Engineer: The target is a DUF4351 domain-containing protein from Actinomadura fibrosa, possibly a single domain of it.

Target sequence: MTSPTWIASTPIGREHFALGQAEGKAEGKAEAVLRVLNTRGVHVPSNVRSRINACTDQTELDALLDRALTATTTDDLFD

Starting antibody Fv, numbered sequentially along each chain: VH: QVQLVQSGAEVKKPGSSVKVSCKASGYTSLRYEVHWVRQAPGQGLEWMGWIQPSRGKTQYNEKFKGRVTITADKSTSTAYMELSSLRSEDTAVYYCAREHKNTVYWGQGTTVTVSS VL: DIQMTQSPSSLSASVGDRVTITCKASQNIRKYLAWYQQKPGKAPKSLISSASRLVSGVPSRFSGSGSGTDFTLTISSLQPEDFATYFCQQEYDEPLTFGQGTKVEIK

Modelled complex:
């Protein structure tokens, strides 16, 4: 198995990846994105939380988690 | 097109409860939040809370102090808002609303009148 | 809670006029502000999202601007069908809150 995702490259990412597999990949990845942002102290506006939680596209969710690792605001999560 | 259809108008006595329904038709996703917002006569809009139907997760405006309960029935694409211990100041039009494709769709509103 | 203050409370203008409505938030909400139009007896209708994004199907005479605490809705050339009350709403933090509304009357 190739590195399954960049999610597994950090302690927080690895934990949330495991939870995502138990609850379904899309739900778990969305939760991981939000937990990474919270742990990093990045404020998540209500609109953004709703948008992340509604996302089902795995490629988009992977990109969101990648960006969450370095974002300074949630504007950095989206194009 | 997404359409939200709400239950009909209600007249209630103080101290009773009301349960308003909001049925989605057209293409919708259970992962989008359903919000409840009310508007008293001649007044502005007041947010009451939301539910995400897929997970049953809710969030409430603390102003209502546990008098509001929001639920969903996934099999019928219907959300419900129940407001208990009704008072005359609860007289309002109650709306459900849901975001889809960067647009917020609103139900037609349900008038609830609380009077003796 | 984030307070949203609109001004003016009401205005009268002629067809063709440029109309400006402002909305001030009690704290920085970045771009997370929406504008709605409401006609008597009807549910609100989305006009602008994210401070400046025109909702699909809304006429181009409507525009939004601002970020942080100060926001503006502009109608560049008022039409008879624009008689309505306009509300801003912050989408930054719960409880979600709305401005008190601006009633636009056409002379």

Analyst: All structures and outcomes here are computed predictions, plausible but unverified by measurement.

Engineer: What does light Y92F, in CDR-L3, do to the starting design?

Analyst: Predicted affinity is essentially unchanged, so the starting design remains the reference. Phenylalanine lies against target H43 and P45 as tyrosine does, and keeps the backbone-to-backbone hydrogen bond with S46, although another backbone bond to S46 disappears. The tyrosine hydroxyl seems dispensable.

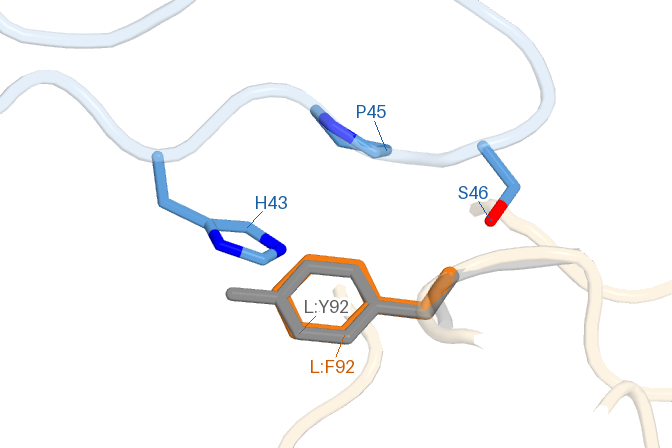
Light Y92F beside target H43, P45 and S46, with the old side chain gray, the new one orange and target residues blue. Only one of the repeated predictions is pictured each time, with dashes for its possible hydrogen bonds; some don't hold up in repeat predictions, and the text doesn't count them.

Engineer: And heavy Y32A, in CDR-H1?

Analyst: The modelled interface improves, and this variant becomes the reference. Alanine still touches target A54, while hydrogen bonds appear around it: heavy R31 to the backbone of target C55, heavy E33 to N53, and heavy N102 to R51. Removing the bulky ring may let the heavy loops settle closer to the target.

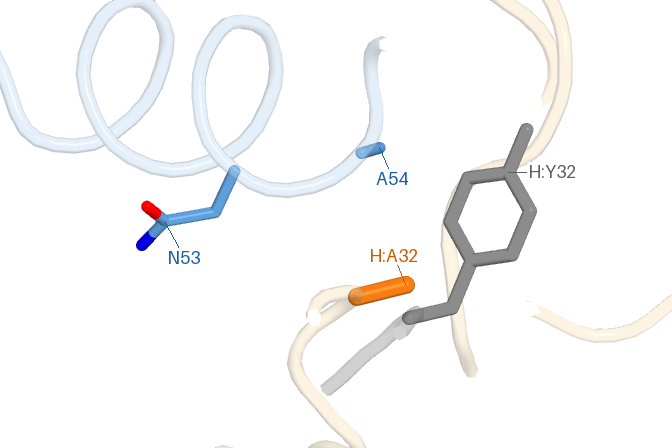
Heavy Y32A with target N53 and A54.

Engineer: The light chain also has a tyrosine at 32, in CDR-L1. What about light Y32L?

Analyst: That variant is inferior by the score. Tyrosine rests against target P45, N47 and V48 and hydrogen-bonds to T74 and D75. Leucine retains P45 and N47, but it misses V48 and has no polar group for those bonds. Neighboring light K31 also loses its hold on D75.

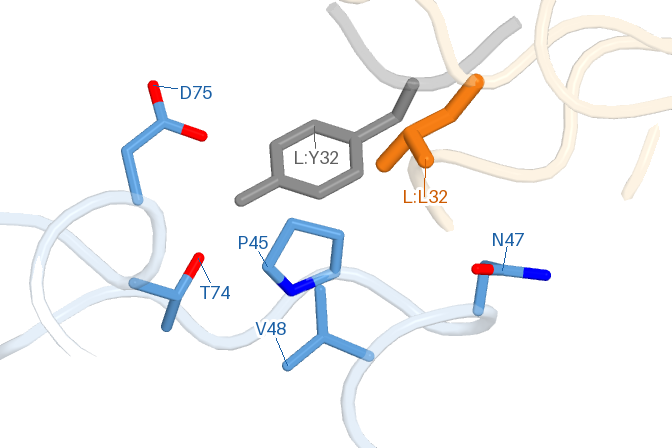
Light Y32L with target P45, N47, V48, T74 and D75.

Engineer: How does light Y92S compare with the reference?

Analyst: Predicted affinity decreases. Serine preserves the backbone hydrogen bond with target S46 but gives up the ring's contact with H43 and P45. Light K31 trades its existing contacts with D75 for a salt bridge, and light E94 bonds to S46, apparently without making up for the uncovered surface.

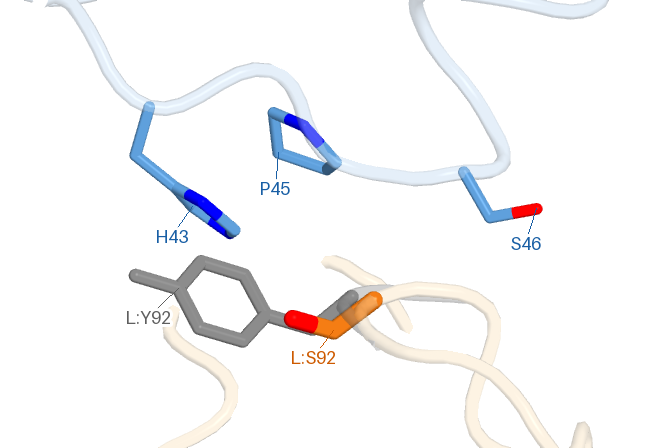
Light Y92S with target H43, P45 and S46.

Engineer: Next door in the same loop, what happens with light E91A?

Analyst: The score is about level, and the reference stays. The glutamate's hydrogen bond to target N47 goes, but alanine still touches N47 and keeps the backbone bonds with S46 and N47. This position seems to work mainly through its main chain.

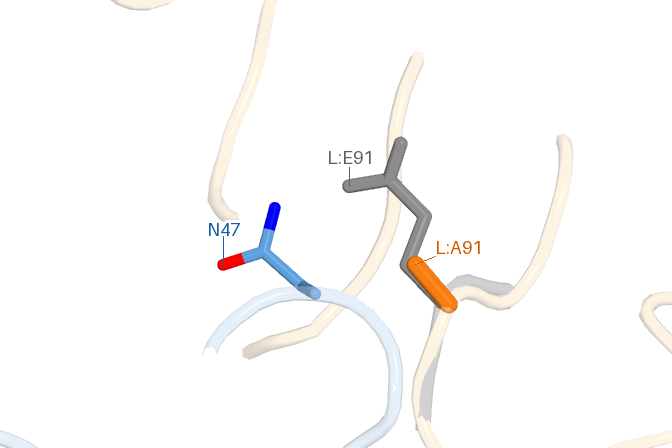
Light E91A with target N47.

Engineer: Suppose the side chain at light 32 is removed altogether, with Y32G?

Analyst: The modelled interface deteriorates. Glycine only grazes target N47, leaving behind the tyrosine's contacts with P45, V48, T74 and D75. Light K31 also lets go of D75, and light E91 loses a hydrogen bond to N47, so the ring may help organize its neighbors.

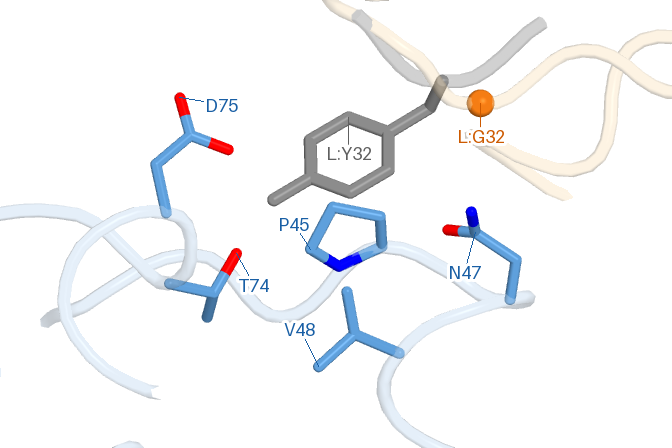
Light Y32G with target P45, N47, V48, T74 and D75.

Engineer: What does a branched hydrophobic residue do in CDR-L3, as in light Y92L?

Analyst: Predicted affinity decreases sharply. Leucine keeps target P45 and the backbone pairing with S46, but loses H43. Both leucine and serine lose that histidine while phenylalanine keeps it, which suggests that a flat aromatic face suits this spot. The contacts don't explain why the drop is so large with leucine.

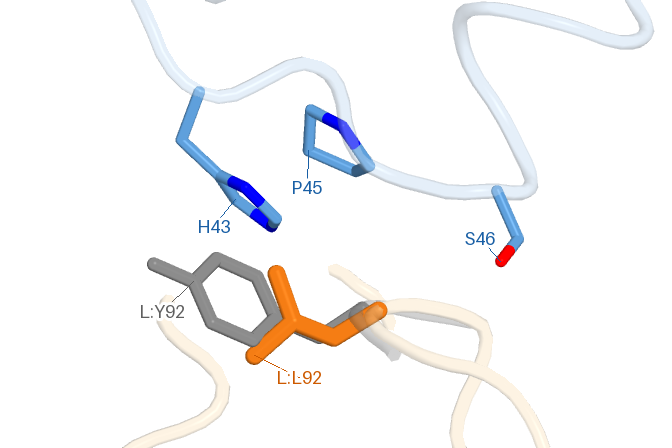
Light Y92L with target H43, P45 and S46.

Engineer: And light K31H, in CDR-L1?

Analyst: It is inferior to the reference by the score. Lysine lies along target D75 and hydrogen-bonds to its backbone. Histidine makes a hydrogen bond to D75 but no longer lies along it, and heavy N102 loses its bond to target R51. A shorter, mostly neutral side chain may be a poorer partner for this acidic residue.

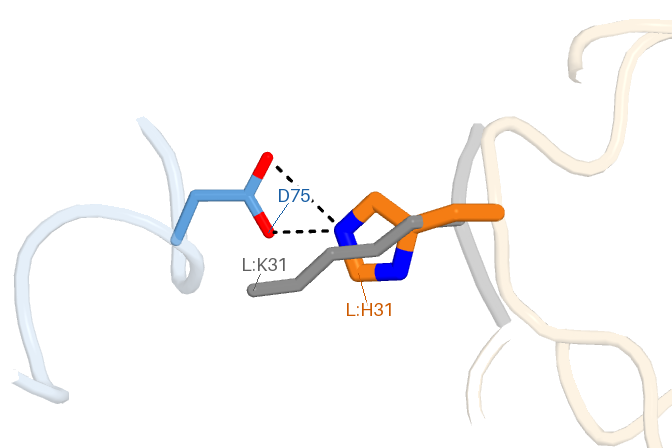
Light K31H with target D75.

Engineer: The reference carries alanine at heavy 32. What comes of heavy A32S?

Analyst: The modelled interface deteriorates. Serine makes only faint contact with target A54, and the bonds from heavy E33 to N53 and heavy N102 to R51, which arrived with alanine, vanish. Small size alone is evidently not enough: facing the methyl group of A54, the position seems to prefer something both small and nonpolar.

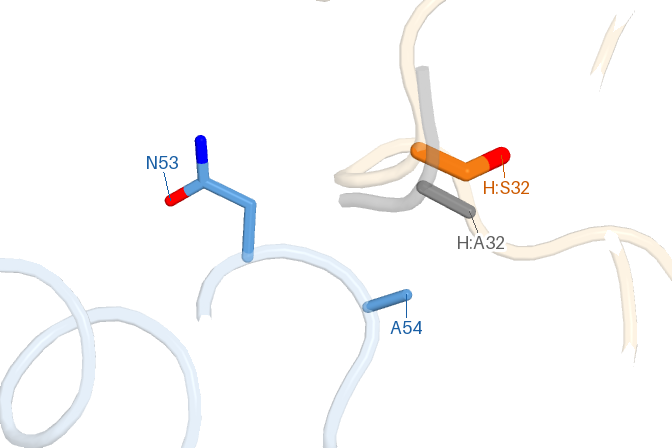
Heavy A32S with target N53 and A54.

Engineer: How does a polar amide fare in CDR-L1, with light Y32N?

Analyst: Predicted affinity decreases. Asparagine touches target P45 and N47 and adds a hydrogen bond to N47, but the tyrosine's contacts with V48, T74 and D75 are gone, probably out of its reach. Heavy E33 and N102 also lose their bonds to N53 and R51.

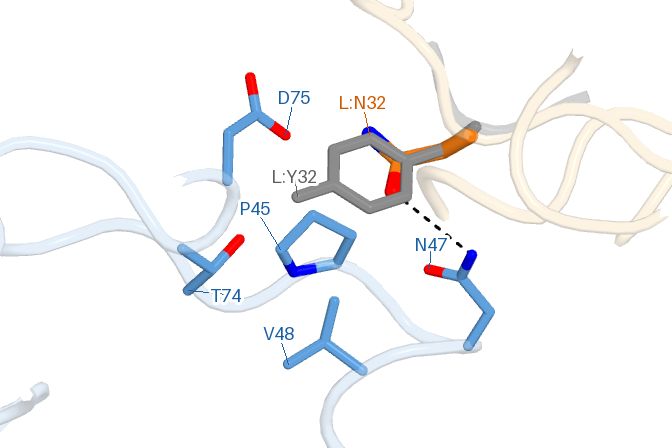
Light Y32N with target P45, N47, V48, T74 and D75.

Engineer: What about heavy S54P, in CDR-H2?

Analyst: By the score there is little difference, so it is not carried forward. Serine and proline each merely brush target E27, and heavy Q52 gains a contact with N53. The loop appears to tolerate proline's restricted backbone without benefiting from it.

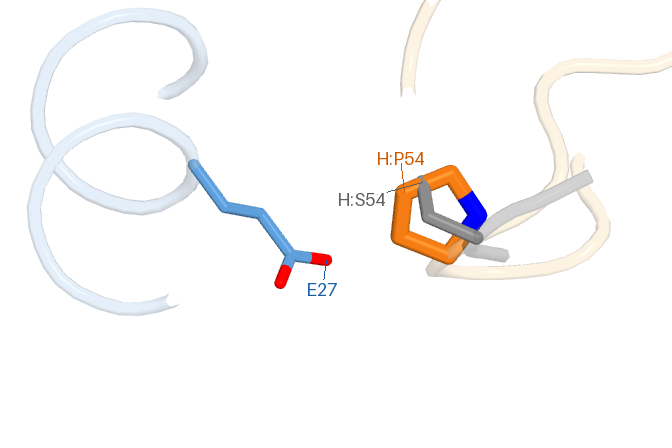
Heavy S54P with target E27.

Engineer: Moving to CDR-L2, what does light S50F do?

Analyst: Predicted affinity increases, making this variant the reference. Serine hardly reaches target R51, whereas phenylalanine settles against D75. Light K31 gives up its contacts with D75, but light Y32 gains a hydrogen bond to that residue's backbone and light R30 meets T73. The ring probably helps by covering target surface that serine leaves open.

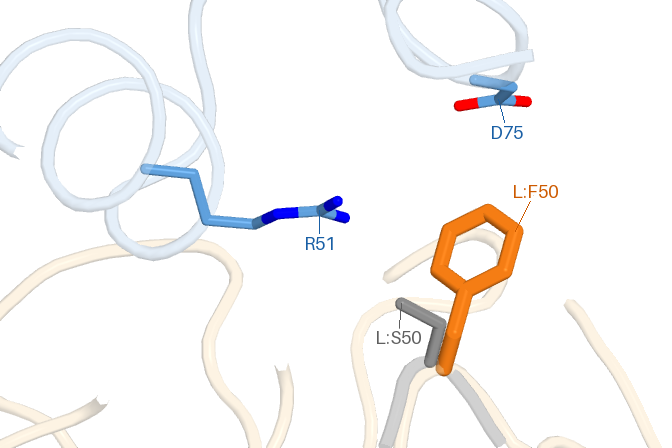
Light S50F with target R51 and D75.

Engineer: With that in place, how does light Y32W compare?

Analyst: This variant is inferior by the score. Tryptophan keeps the contacts with target P45, N47 and V48 and a hydrogen bond to D75, but loses the bonds to T74 and the D75 backbone. Farther away, heavy R55 loses a salt bridge with target E31. Aromatic bulk alone seems insufficient, and the placement of tyrosine's hydroxyl probably matters.

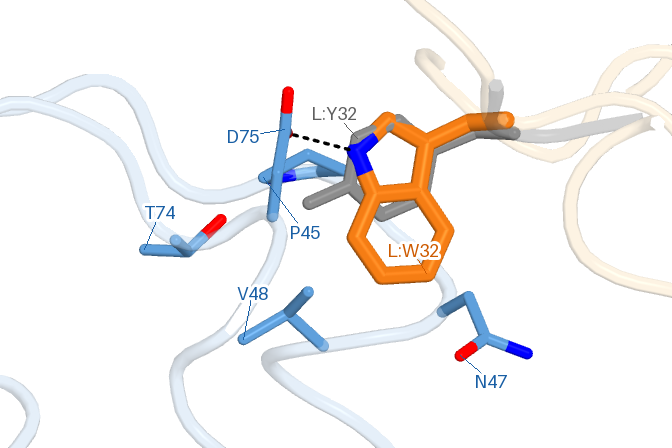
Light Y32W with target P45, N47, V48, T74 and D75.

Engineer: And heavy E99D, in CDR-H3?

Analyst: Predicted affinity holds roughly steady, and the reference is kept. Glutamate lies against target R51, while the shorter aspartate only skims N47, S50 and R51. The negative charge is conserved, and the closer contact seems to add little.

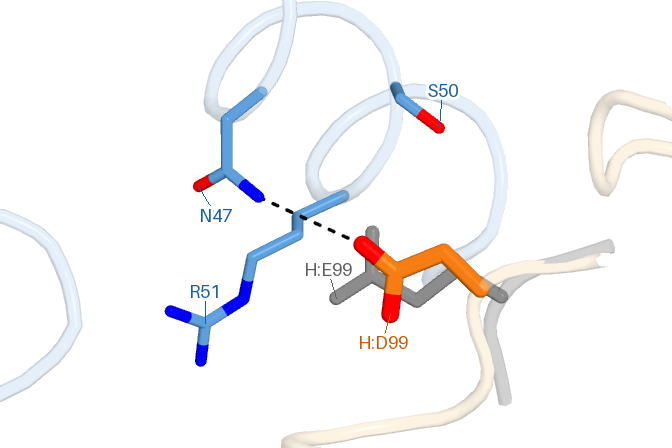
Heavy E99D with target N47, S50 and R51.

Engineer: What happens with light L96D, near the end of CDR-L3?

Analyst: The modelled interface improves, and the variant takes over as the reference. Leucine scarcely contacts target S46, whereas aspartate hydrogen-bonds to it, and the backbone of light E91 gains a bond to S46 as well. A carboxylate is a good hydrogen-bond acceptor, so it plausibly suits this polar spot better than a hydrocarbon does.

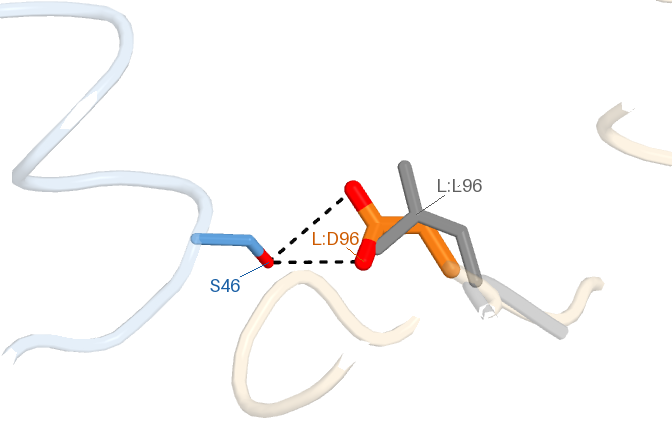
Light L96D with target S46.

Engineer: What about exchanging one basic residue for another in CDR-H1, heavy R31K?

Analyst: The two are about even by the score, so arginine stays. Lysine keeps the contacts with target A26 and E27 and the hydrogen bonds to the backbone of N53 and C55. It loses the salt bridge with E27 but adds a bond to the backbone of I52, while heavy S29 and L30 bond to target E23. These gains and losses appear to cancel.

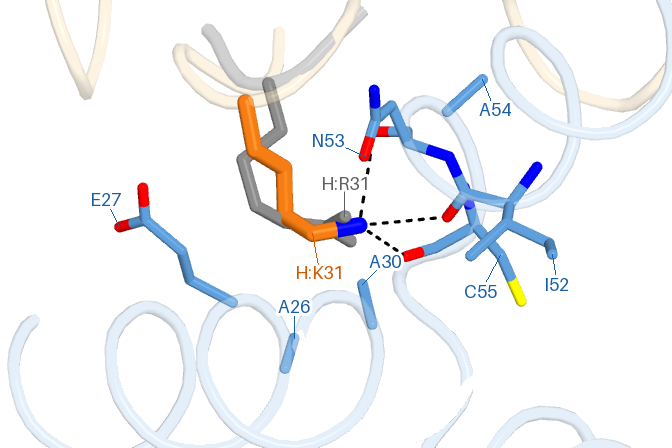
Heavy R31K with target A26, E27, A30, I52, N53, A54 and C55.

Engineer: What does light Y32L do now that light F50 and D96 are present?

Analyst: The modelled interface deteriorates severely. Leucine again touches only target P45 and N47, forfeiting V48 and the hydrogen bonds to T74 and D75, and a new bond from light R30 to T74 does not compensate. In this reference tyrosine also lies against D75 and bonds to its backbone, which may be why replacing it costs more than before.

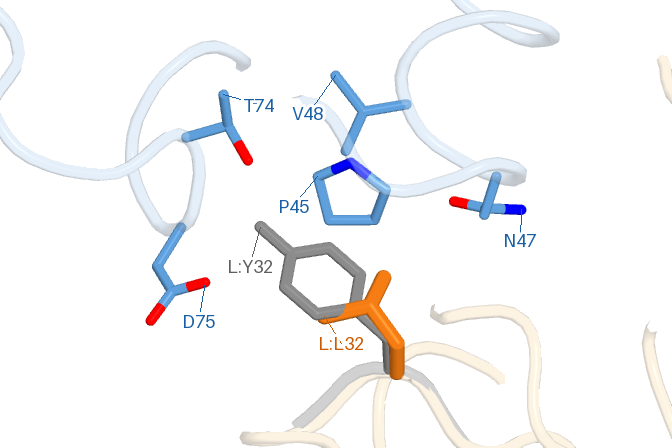
Light Y32L in the updated reference, with target P45, N47, V48, T74 and D75.

Engineer: Which design comes out best overall?

Analyst: The one carrying heavy Y32A, light S50F and light L96D. It is far superior to the start by the score, and its interface is predicted with confidence.

Final sequence: VH: QVQLVQSGAEVKKPGSSVKVSCKASGYTSLRAEVHWVRQAPGQGLEWMGWIQPSRGKTQYNEKFKGRVTITADKSTSTAYMELSSLRSEDTAVYYCAREHKNTVYWGQGTTVTVSS VL: DIQMTQSPSSLSASVGDRVTITCKASQNIRKYLAWYQQKPGKAPKSLISFASRLVSGVPSRFSGSGSGTDFTLTISSLQPEDFATYFCQQEYDEPDTFGQGTKVEIK

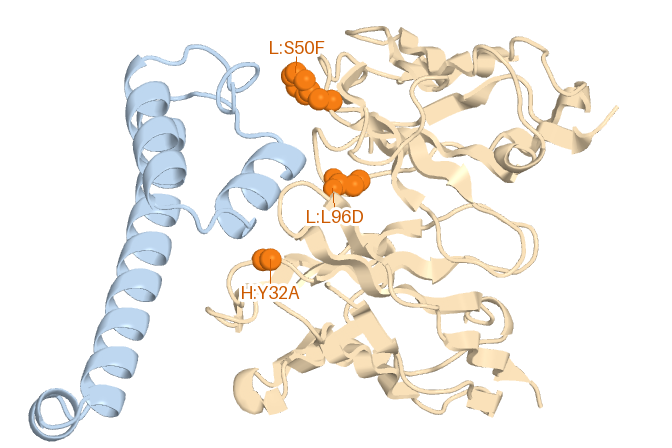
The whole final complex, with the target pale blue, the binder pale orange and the side chains that differ from the start as orange spheres.

Engineer: So what does this target want from a binder?

Analyst: On the light chain, the predictions favor tyrosine at 32, with its ring against target P45, N47 and V48 and its hydroxyl reaching toward T74 and D75. They favor an aromatic ring at light 92, either tyrosine or phenylalanine, to cover H43 and P45. Phenylalanine at light 50 adds contact with D75, and aspartate at light 96 gives S46 a hydrogen-bond partner, alongside the backbone bonds from light 91 and 92.

On the heavy chain, they favor alanine at 32 against target A54, and a long basic residue at 31 that reaches the backbone of N53 and C55. Complementary charges complete the modelled interface, though these pairings are untested by substitution: heavy E33 and light E94 meet target R49, heavy R55 meets E27 and E31, and light R30 and R53 meet D75 and D79, respectively.

Light 91 tolerates alanine, heavy 54 proline and heavy 99 aspartate, without clear gain. The predictions argue against leucine, glycine, asparagine or tryptophan at light 32, serine or leucine at light 92, histidine at light 31, and either a bulky tyrosine or a polar serine at heavy 32.